# Fitting a minibinder to a mycobacterial ESX-1 secretion-associated protein

A long, mostly helical surface asks a binder to solve two chemical problems together: covering nonpolar side chains closely, and finding partners for the acids and amides among them. The target here, an ESX-1 secretion-associated protein from Mycobacteriaceae, presents such a surface to a two-helix minibinder of 69 residues. Every structure and binding outcome described here is a computational prediction, not a measurement.

Target sequence: MSTSDSPGLAGRSGTIQANPDVLRAVAASLHGVAEDIESLLPEIKDLHDTTAREAADHTVSGGPAPYFSPLLDALHTANGKVLKNVEQARDNVRRDAEALQGLADSFESNEQTHASKIANL

Starting binder: DIEALIRAHRAERGRLAGDAEVLRRAEERIRSLERRVDDPASRRLLRRMLRAAHRSEDLPREVRRRASR

The two are predicted to dock like this:
Amino acid sequence: MSTSDSPGLAGRSGTIQANPDVLRAVAASLHGVAEDIESLLPEIKDLHDTTAREAADHTVSGGPAPYFSPLLDALHTANGKVLKNVEQARDNVRRDAEALQGLADSFESNEQTHASKIANL
Amino acid sequence: DIEALIRAHRAERGRLAGDAEVLRRAEERIRSLERRVDDPASRRLLRRMLRAAHRSEDLPREVRRRASR
């Protein structure tokens, strides 16, 4: 079978909803969501650092009854888990956006291959 | 693959909801202790712990809102 270079049928349909451009628009929106989540990270990191400072400072600053130190340590640990999960949320949304971009690339490749097969017939 | 996307966001929200519940319970314990404490240094610590718990609880909620778009 000979190679065909007549791809004039590729990508000329009006199917914008199944079009890679629609998928790329959704992916761009998800990147925006990931950026919004990332904008929360400075505040979360500040909370995490604040509880670490409070835990370190209590023995120096004439601190509270030892009864409360375990609660402060628990809050610092919980803040660390929140930070980690917010970072995962950002990364998961970003990964989904990248997956949609990859899907759009695959549809473009499939359209090119489909047009080539039609032209060869 | 919109269904996989929805599924990923729902799993994310479930994880964040669990974090918010742990922080809410910690806040309740700190408020309970605050009623029994009249030492100024201990009251300052408990107020700092309440602020940290409240802000941390709000952040998973805010992340859930933004991730649901």
């Amino acid at each position: 079978m000979s190679t065909s270079d007549s791809p004039g049928l590729a990508g000329r349909s009006g199917t914008i909803q199944a079009n890679p451009d629609v998928l790329r628009a959704v992916a761009a929106s998800l990147h925006g969501v990931a950026e919004d989540i990332e904008s929360l990270l400075p505040e979360i990191k500040d909370l995490h650092d604040t509880t670490a400072r409070e835990a370190a400072d209590h023995t120096v600053s004439g601190g509270p009854a030892p009864y409360f130190s375990p609660l402060l340590d628990a809050l610092h640990t919980a803040n660390g888990k929140v930070l980690k999960n917010v970072e995962q949320a950002r990364d998961n949304v970003r990964r989904d956006a990248e997956a949609l971009q990859g899907l759009a690339d695959s549809f473009e490749s499939n359209e090119q291959t489909h047009a080539s097969k039609i032209a060869n017939l | 693959d919109i269904e996989a996307l929805i599924r990923a966001h729902r799993a994310e929200r479930g994880r964040l909801a669990g974090d918010a519940e742990v922080l809410r319970r910690a806040e309740e314990r700190i408020r309970s202790l605050e009623r029994r404490v009249d030492d100024p240094a201990s009251r300052r610590l408990l107020r700092r712990m309440l602020r940290a718990a409240h802000r941390s609880e709000d952040l998973p909620r805010e992340v859930r809102r933004r991730a649901s778009r």

Each candidate is made from the best design so far, called the baseline, and compared with it. All mutations are in the binder.

## The central nonpolar patch and its polar neighbors

Candidate 1 combines Glu12→Gly, Arg15→His, Met49→Val and Arg66→Met, and is predicted to bind more weakly. In the baseline, Met49 lies against the target's Leu71, Leu72 and Leu75, Glu12 hydrogen-bonds to target Asn92 and the Ala89 backbone, and Arg66 to target Ser39 and the Asp36 backbone. Valine has less reach, and neither glycine nor methionine can replace those side-chain bonds. The variant cannot be placed reliably, so these explanations remain inferences.

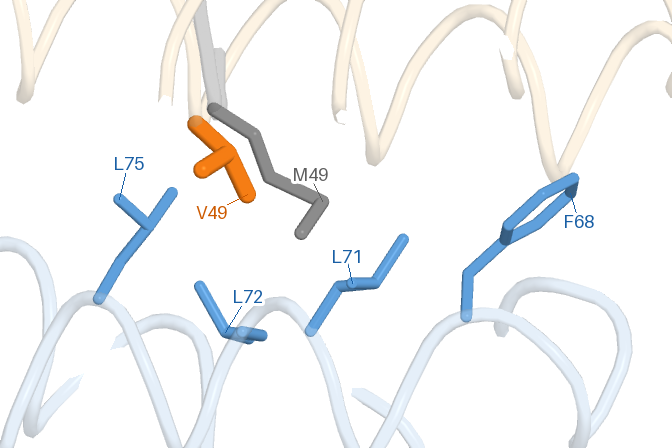
Met49→Val overlaid on the baseline pose beside target Leu71, Leu72 and Leu75, with the old side chain gray, the new one orange and target residues blue. These views use one predicted model apiece and draw its polar contacts as dashes; some don't hold up in repeat predictions, and the text doesn't count them.

With Leu23→Phe, Ser42→Gly and Leu45→His, candidate 2 is less likely to bind, by the model. Binder Leu23 originally touches target Ala78 and Val82, while Ser42 and Leu45 meet target Phe68. Glycine tends to loosen a helix and histidine is more polar than leucine, so the cover over Phe68 may suffer, though no dependable pose emerges to show it.

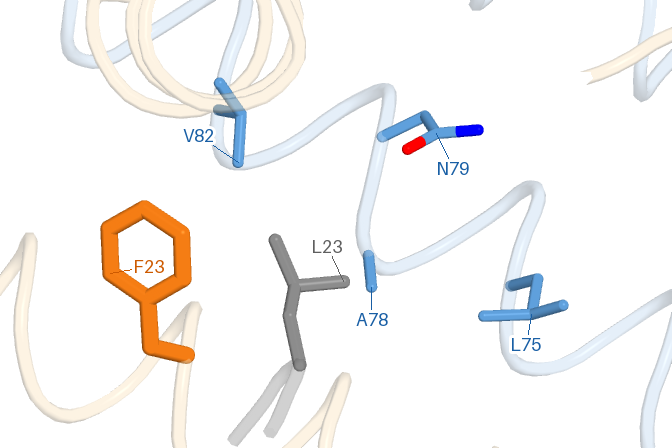
Leu23→Phe overlaid on the baseline pose near target Ala78 and Val82.

Leu5→Phe, Leu23→Met and Ala52→Arg give candidate 3 a large predicted loss. Baseline Leu5 rests on target Asp96, and Ala52 only grazes target Thr51. Arginine would bring a bulky charge into largely nonpolar surroundings, but the binding position is uncertain and the three effects cannot be separated.

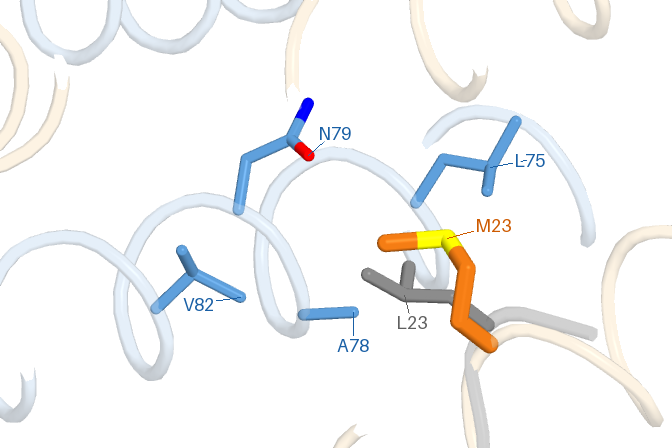
Leu23→Met overlaid on the baseline pose near target Ala78 and Val82.

Candidate 4 carries Glu12→Asp, Leu16→Met and Leu23→His, and predicted affinity falls sharply. The new arrangement is unresolved. Aspartate may be too short for Glu12's hydrogen bonds, methionine alters the contact with target Asn85, and histidine puts polar atoms by target Val82. Phenylalanine, methionine and histidine at binder position 23 all accompany losses, though never alone.

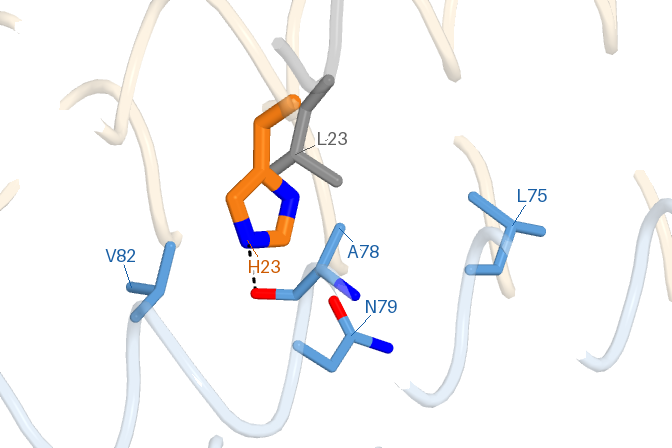
Leu23→His with target Leu75, Ala78, Asn79 and Val82.

In candidate 5, Ala8→His, Val37→Leu, Leu45→Trp and Ser56→Tyr are expected to hurt considerably. Baseline Leu45 sits against target His58 and Phe68, and Ser56 hydrogen-bonds to target Asn79, whereas Ala8 and Val37 contribute little contact. Large rings could crowd either of the first two sites, although the model offers no trustworthy complex to check.

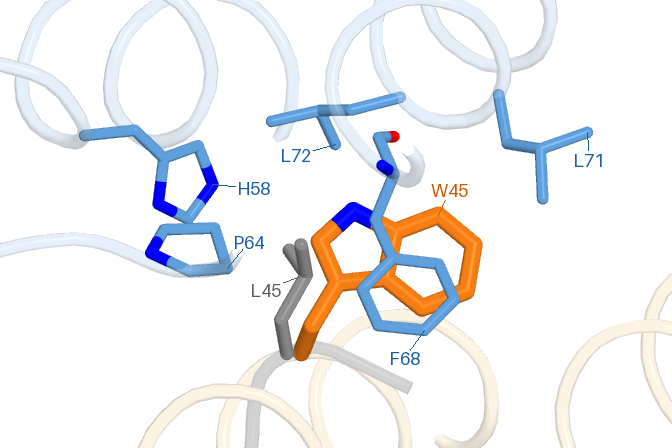
Leu45→Trp overlaid on the baseline pose near target His58 and Phe68.

Candidate 6 makes only Glu12→Gln and is predicted to bind more weakly. Glutamine keeps the length that lets Glu12 reach target Ala89 and Asn92, but loses the charge and trades an acceptor oxygen for a donor group. The pose becomes uncertain. Since this mutation stands alone, it suggests that the carboxylate matters, and the glycine and aspartate candidates suggest, less directly, that reach does too.

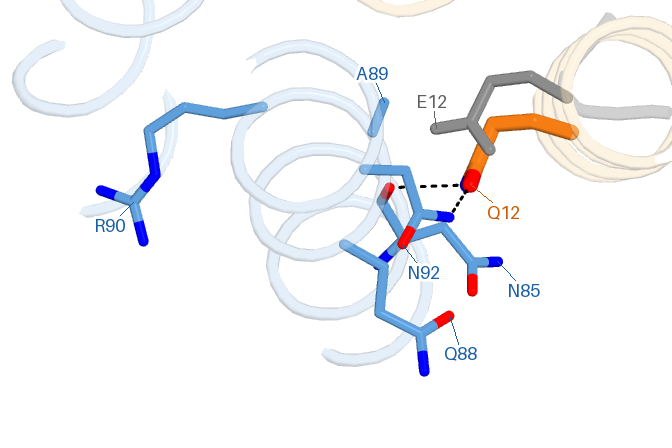
Glu12→Gln with target Gln88, Ala89 and Asn92.

Candidate 7 brings Leu16→Met, Leu33→Phe, Leu46→Tyr and Arg66→Leu, for a large predicted loss. In the baseline, Leu33 meets target Tyr67 and Leu46 meets target Phe68. Extra rings may overfill this aromatic region, and leucine cannot make Arg66's hydrogen bonds. With no convincing placement of the variant, the cause stays open.

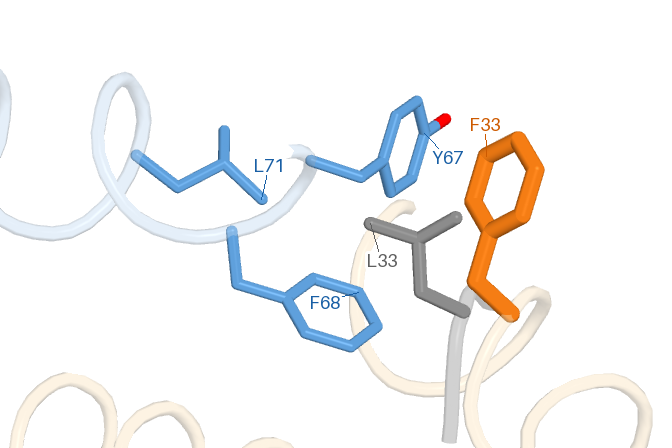
Leu33→Phe overlaid on the baseline pose near target Tyr67 and Phe68.

## The surface around target Leu47 and Ile37

Candidate 8 introduces Asp1→Ser, Leu5→Met, Ala8→Gln and Ala52→Ile, and predicted affinity rises sharply. Where alanine hardly reached the target, Ile52 contacts its Leu47, Thr50, Thr51 and Leu75. Binder Gln8 now rests on target Asn92, Met5 stays on target Asp96, and position 1 remains uninvolved. Binder Glu12 loses its bond to the target's Ala89 backbone, so that bond appears dispensable.

Filling a nonpolar gap at position 52 is a plausible source of the gain, and fits the poor showing with arginine there, but no candidate isolates it. All four mutations enter the baseline.

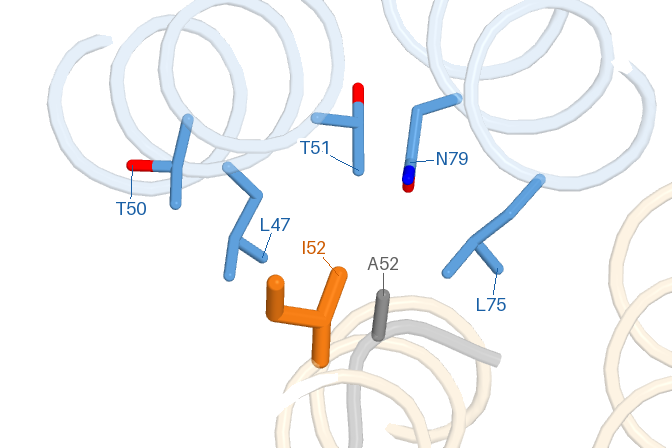
Ala52→Ile among target Leu47, Thr50, Thr51 and Leu75.

Arg48→His, Arg55→Val, Arg66→Glu and Ala67→Ile make candidate 9 far less likely to bind, by the model. Baseline Arg48 and Arg55 form salt bridges with target Glu54 and Glu43. Both arginines are removed, while Glu66 would set a negative charge beside target Asp36. Poorer charge matching is a reasonable reading, although the pose is unreliable and the effect of Ile67 is unknown.

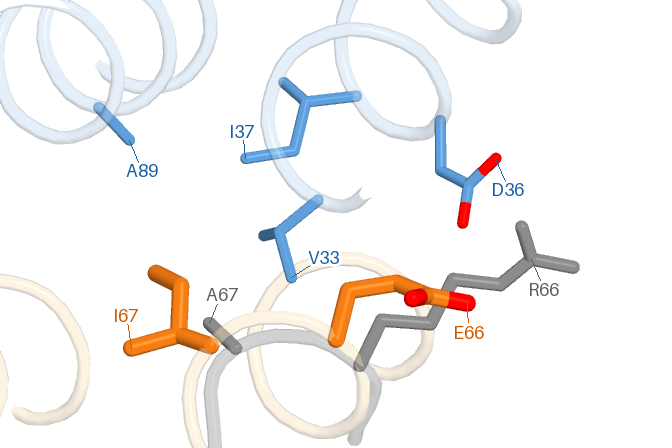
Arg66→Glu and Ala67→Ile with target Val33, Asp36, Ile37 and Ala89.

Candidate 10, with Ala67→Leu alone, is predicted to bind more tightly. Alanine only brushes target Val33, whereas leucine reaches target Ile37. The gain belongs to this mutation and probably comes from burying more nonpolar surface with a residue well suited to a helix. Leu67 is carried forward.

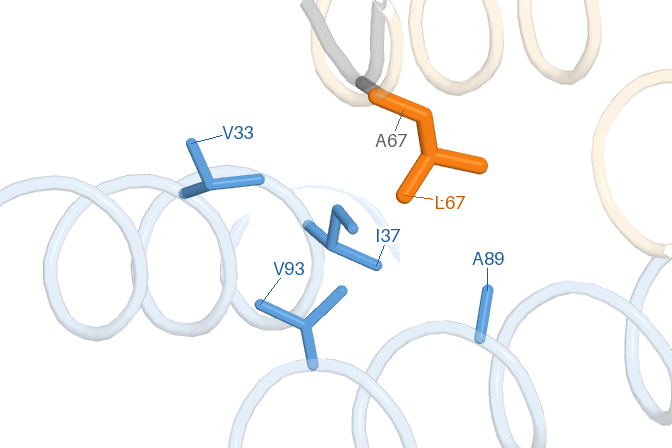
Ala67→Leu beside target Val33 and Ile37.

## Along the flanks of the binder helices

For candidate 11, Ile2→Glu, Asp19→Phe and Leu46→Ile produce a large predicted loss. Binder Asp19 touches target Val82 and hydrogen-bonds to target Asn85. Phenylalanine touches both, and target Lys81 as well, but cannot form that bond. Glu2 gives up a faint contact with target Leu100, and Ile46 stays on target Phe68.

Elsewhere, binder Arg15 leaves target Asn85 and Met49 shifts from target Leu75 toward Phe68, while binder Leu33 and Leu67 gain contacts. The added packing may not repay the lost polar pairing, though any of the mutations could contribute.

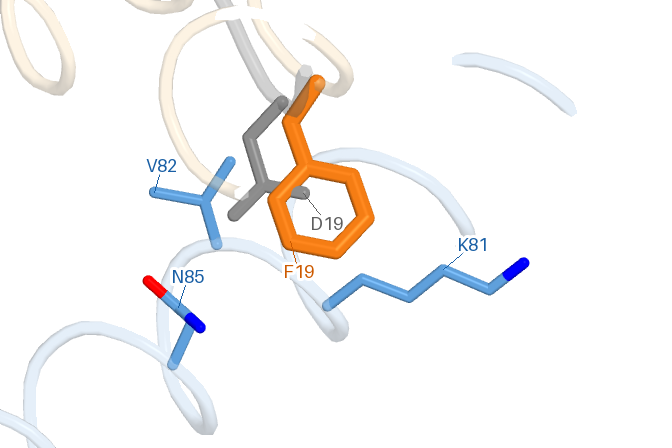
Asp19→Phe with target Lys81, Val82 and Asn85.

Candidate 12 has Arg36→Lys and leaves predicted affinity essentially unchanged. Neither side chain contacts the target consistently, and the positive charge is preserved. The baseline keeps arginine.

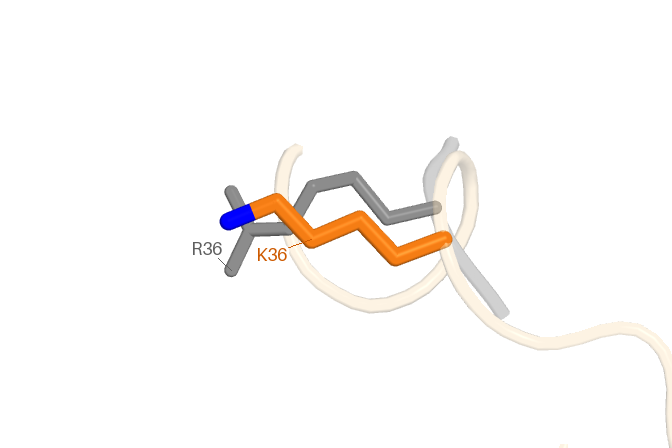
Arg36→Lys, with no target residue close enough to draw.

In candidate 13, Met5→Phe, Leu33→Ala and Leu59→Trp are expected to hurt. Phe5 still meets target Asp96, and Trp59 touches the same target Leu40, Glu43 and Ile44 as leucine, so the larger rings find no new partners. Ala33 gives up target Phe68 and only skims Leu71, although binder Val37 picks up Phe68. Binder Arg55 also stops packing against target Glu43. Thinner cover at 33 or crowding at 59 could explain the loss.

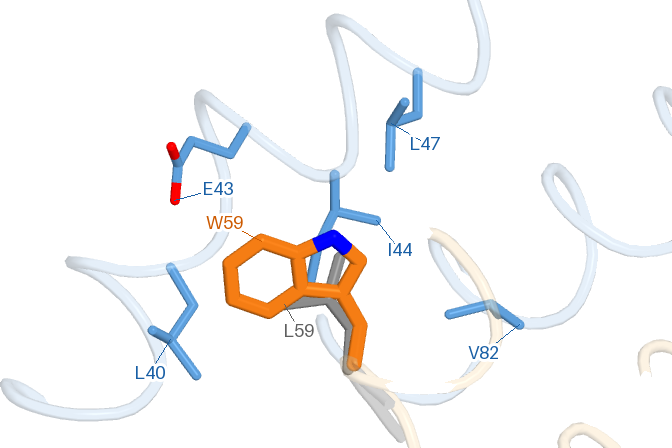
Leu59→Trp with target Leu40, Glu43 and Ile44.

Candidate 14 joins Arg36→Lys, Pro60→Thr and Arg66→Leu for a predicted gain. Lys36 stays clear of the target. Leu66 keeps the contact with target Asp36 and adds Ile37, while binder Leu67 gains target Ala89 and Met49 loses target Leu75. Thr60 touches target Val82 less than proline did, but replacing proline restores a backbone hydrogen-bond donor and may steady the second helix. All three mutations join the baseline.

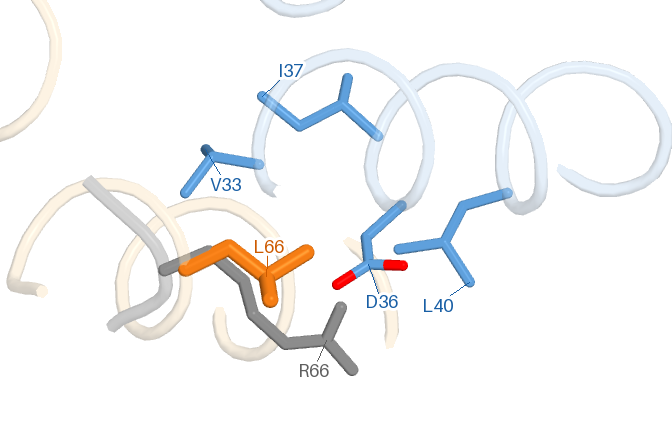
Arg66→Leu with target Val33, Asp36, Ile37 and Leu40.

Arg15→Phe makes candidate 15 about as likely to bind as the baseline, by the model. Arginine lies against target Asn85 and phenylalanine scarcely reaches it, suggesting that this contact contributes little. Arg15 stays.

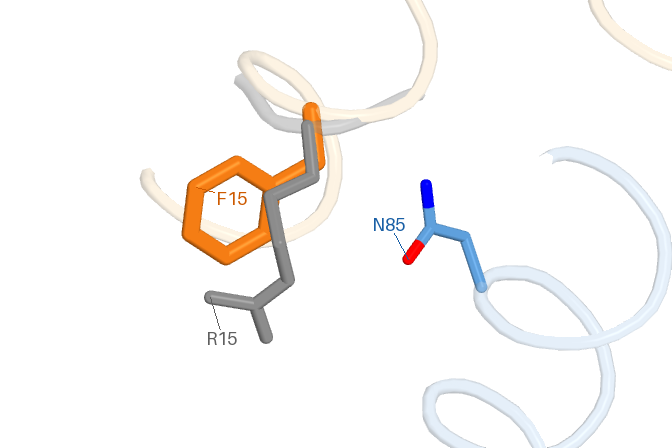
Arg15→Phe beside target Asn85.

Candidate 16 applies Leu66→Arg, with no appreciable change in predicted affinity. Arginine gives up target Ile37 but forms a salt bridge with target Asp36, apparently an even trade. Because this reversal and Arg36→Lys are each neutral, Pro60→Thr becomes the likeliest source of candidate 14's gain, although it is never tested alone and its own contacts do not explain the result. The baseline keeps Leu66.

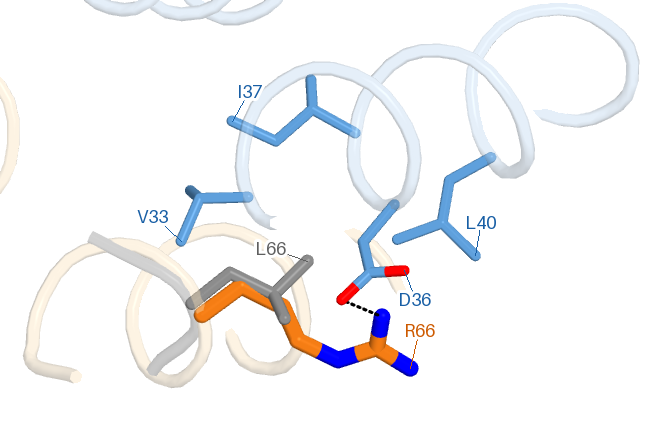
Leu66→Arg with target Asp36 and Ile37.

## The binding site as a whole

Candidate 14 is the best design overall, with a confidently modelled interface and much tighter predicted binding than the start. It carries Asp1→Ser, Leu5→Met, Ala8→Gln, Arg36→Lys, Ala52→Ile, Pro60→Thr, Arg66→Leu and Ala67→Leu.

Final binder: SIEAMIRQHRAERGRLAGDAEVLRRAEERIRSLERKVDDPASRRLLRRMLRIAHRSEDLTREVRRLLSR

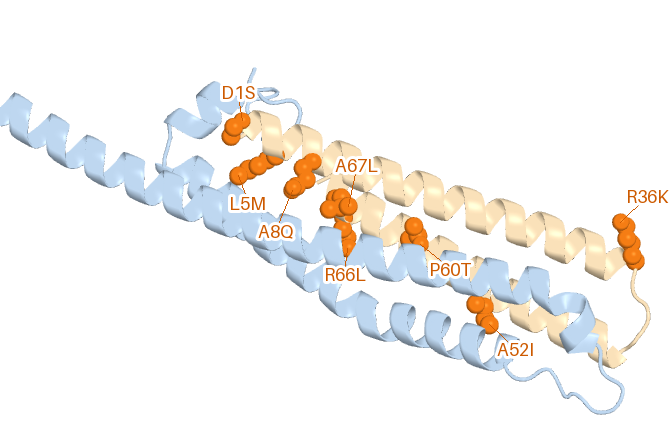
The whole final complex, with the target pale blue, the binder pale orange and side chains that differ from the start as orange spheres.

The predictions favor a strip of aliphatic side chains along the binder's second helix. Ile52 covers target Leu47 and Leu75, Met49 covers Leu71 and Leu72, and Leu59 meets Ile44. Binder Val63 and Leu67 lie on target Ile37, with leucine at 67 the best-isolated improvement. Binder Leu33, Leu45 and Leu46 surround target Phe68.

They also favor keeping the polar partners beside this strip: binder Glu12 for target Asn92, Asp19 for Asn85, Ser56 for Asn79, and Arg48 and Arg55 for Glu54 and Glu43. Of these, only Glu12 is tested alone. Binder position 66 accepts leucine or arginine, position 60 appears better with threonine than proline, and positions 15 and 36 tolerate the swaps tried singly.

The modelled results argue against neutralizing Glu12. More tentatively, because the mutations come in groups, they argue against replacing Leu23, removing the salt-bridging arginines, placing an acid beside target Asp36, or putting large rings where a smaller side chain already meets the target.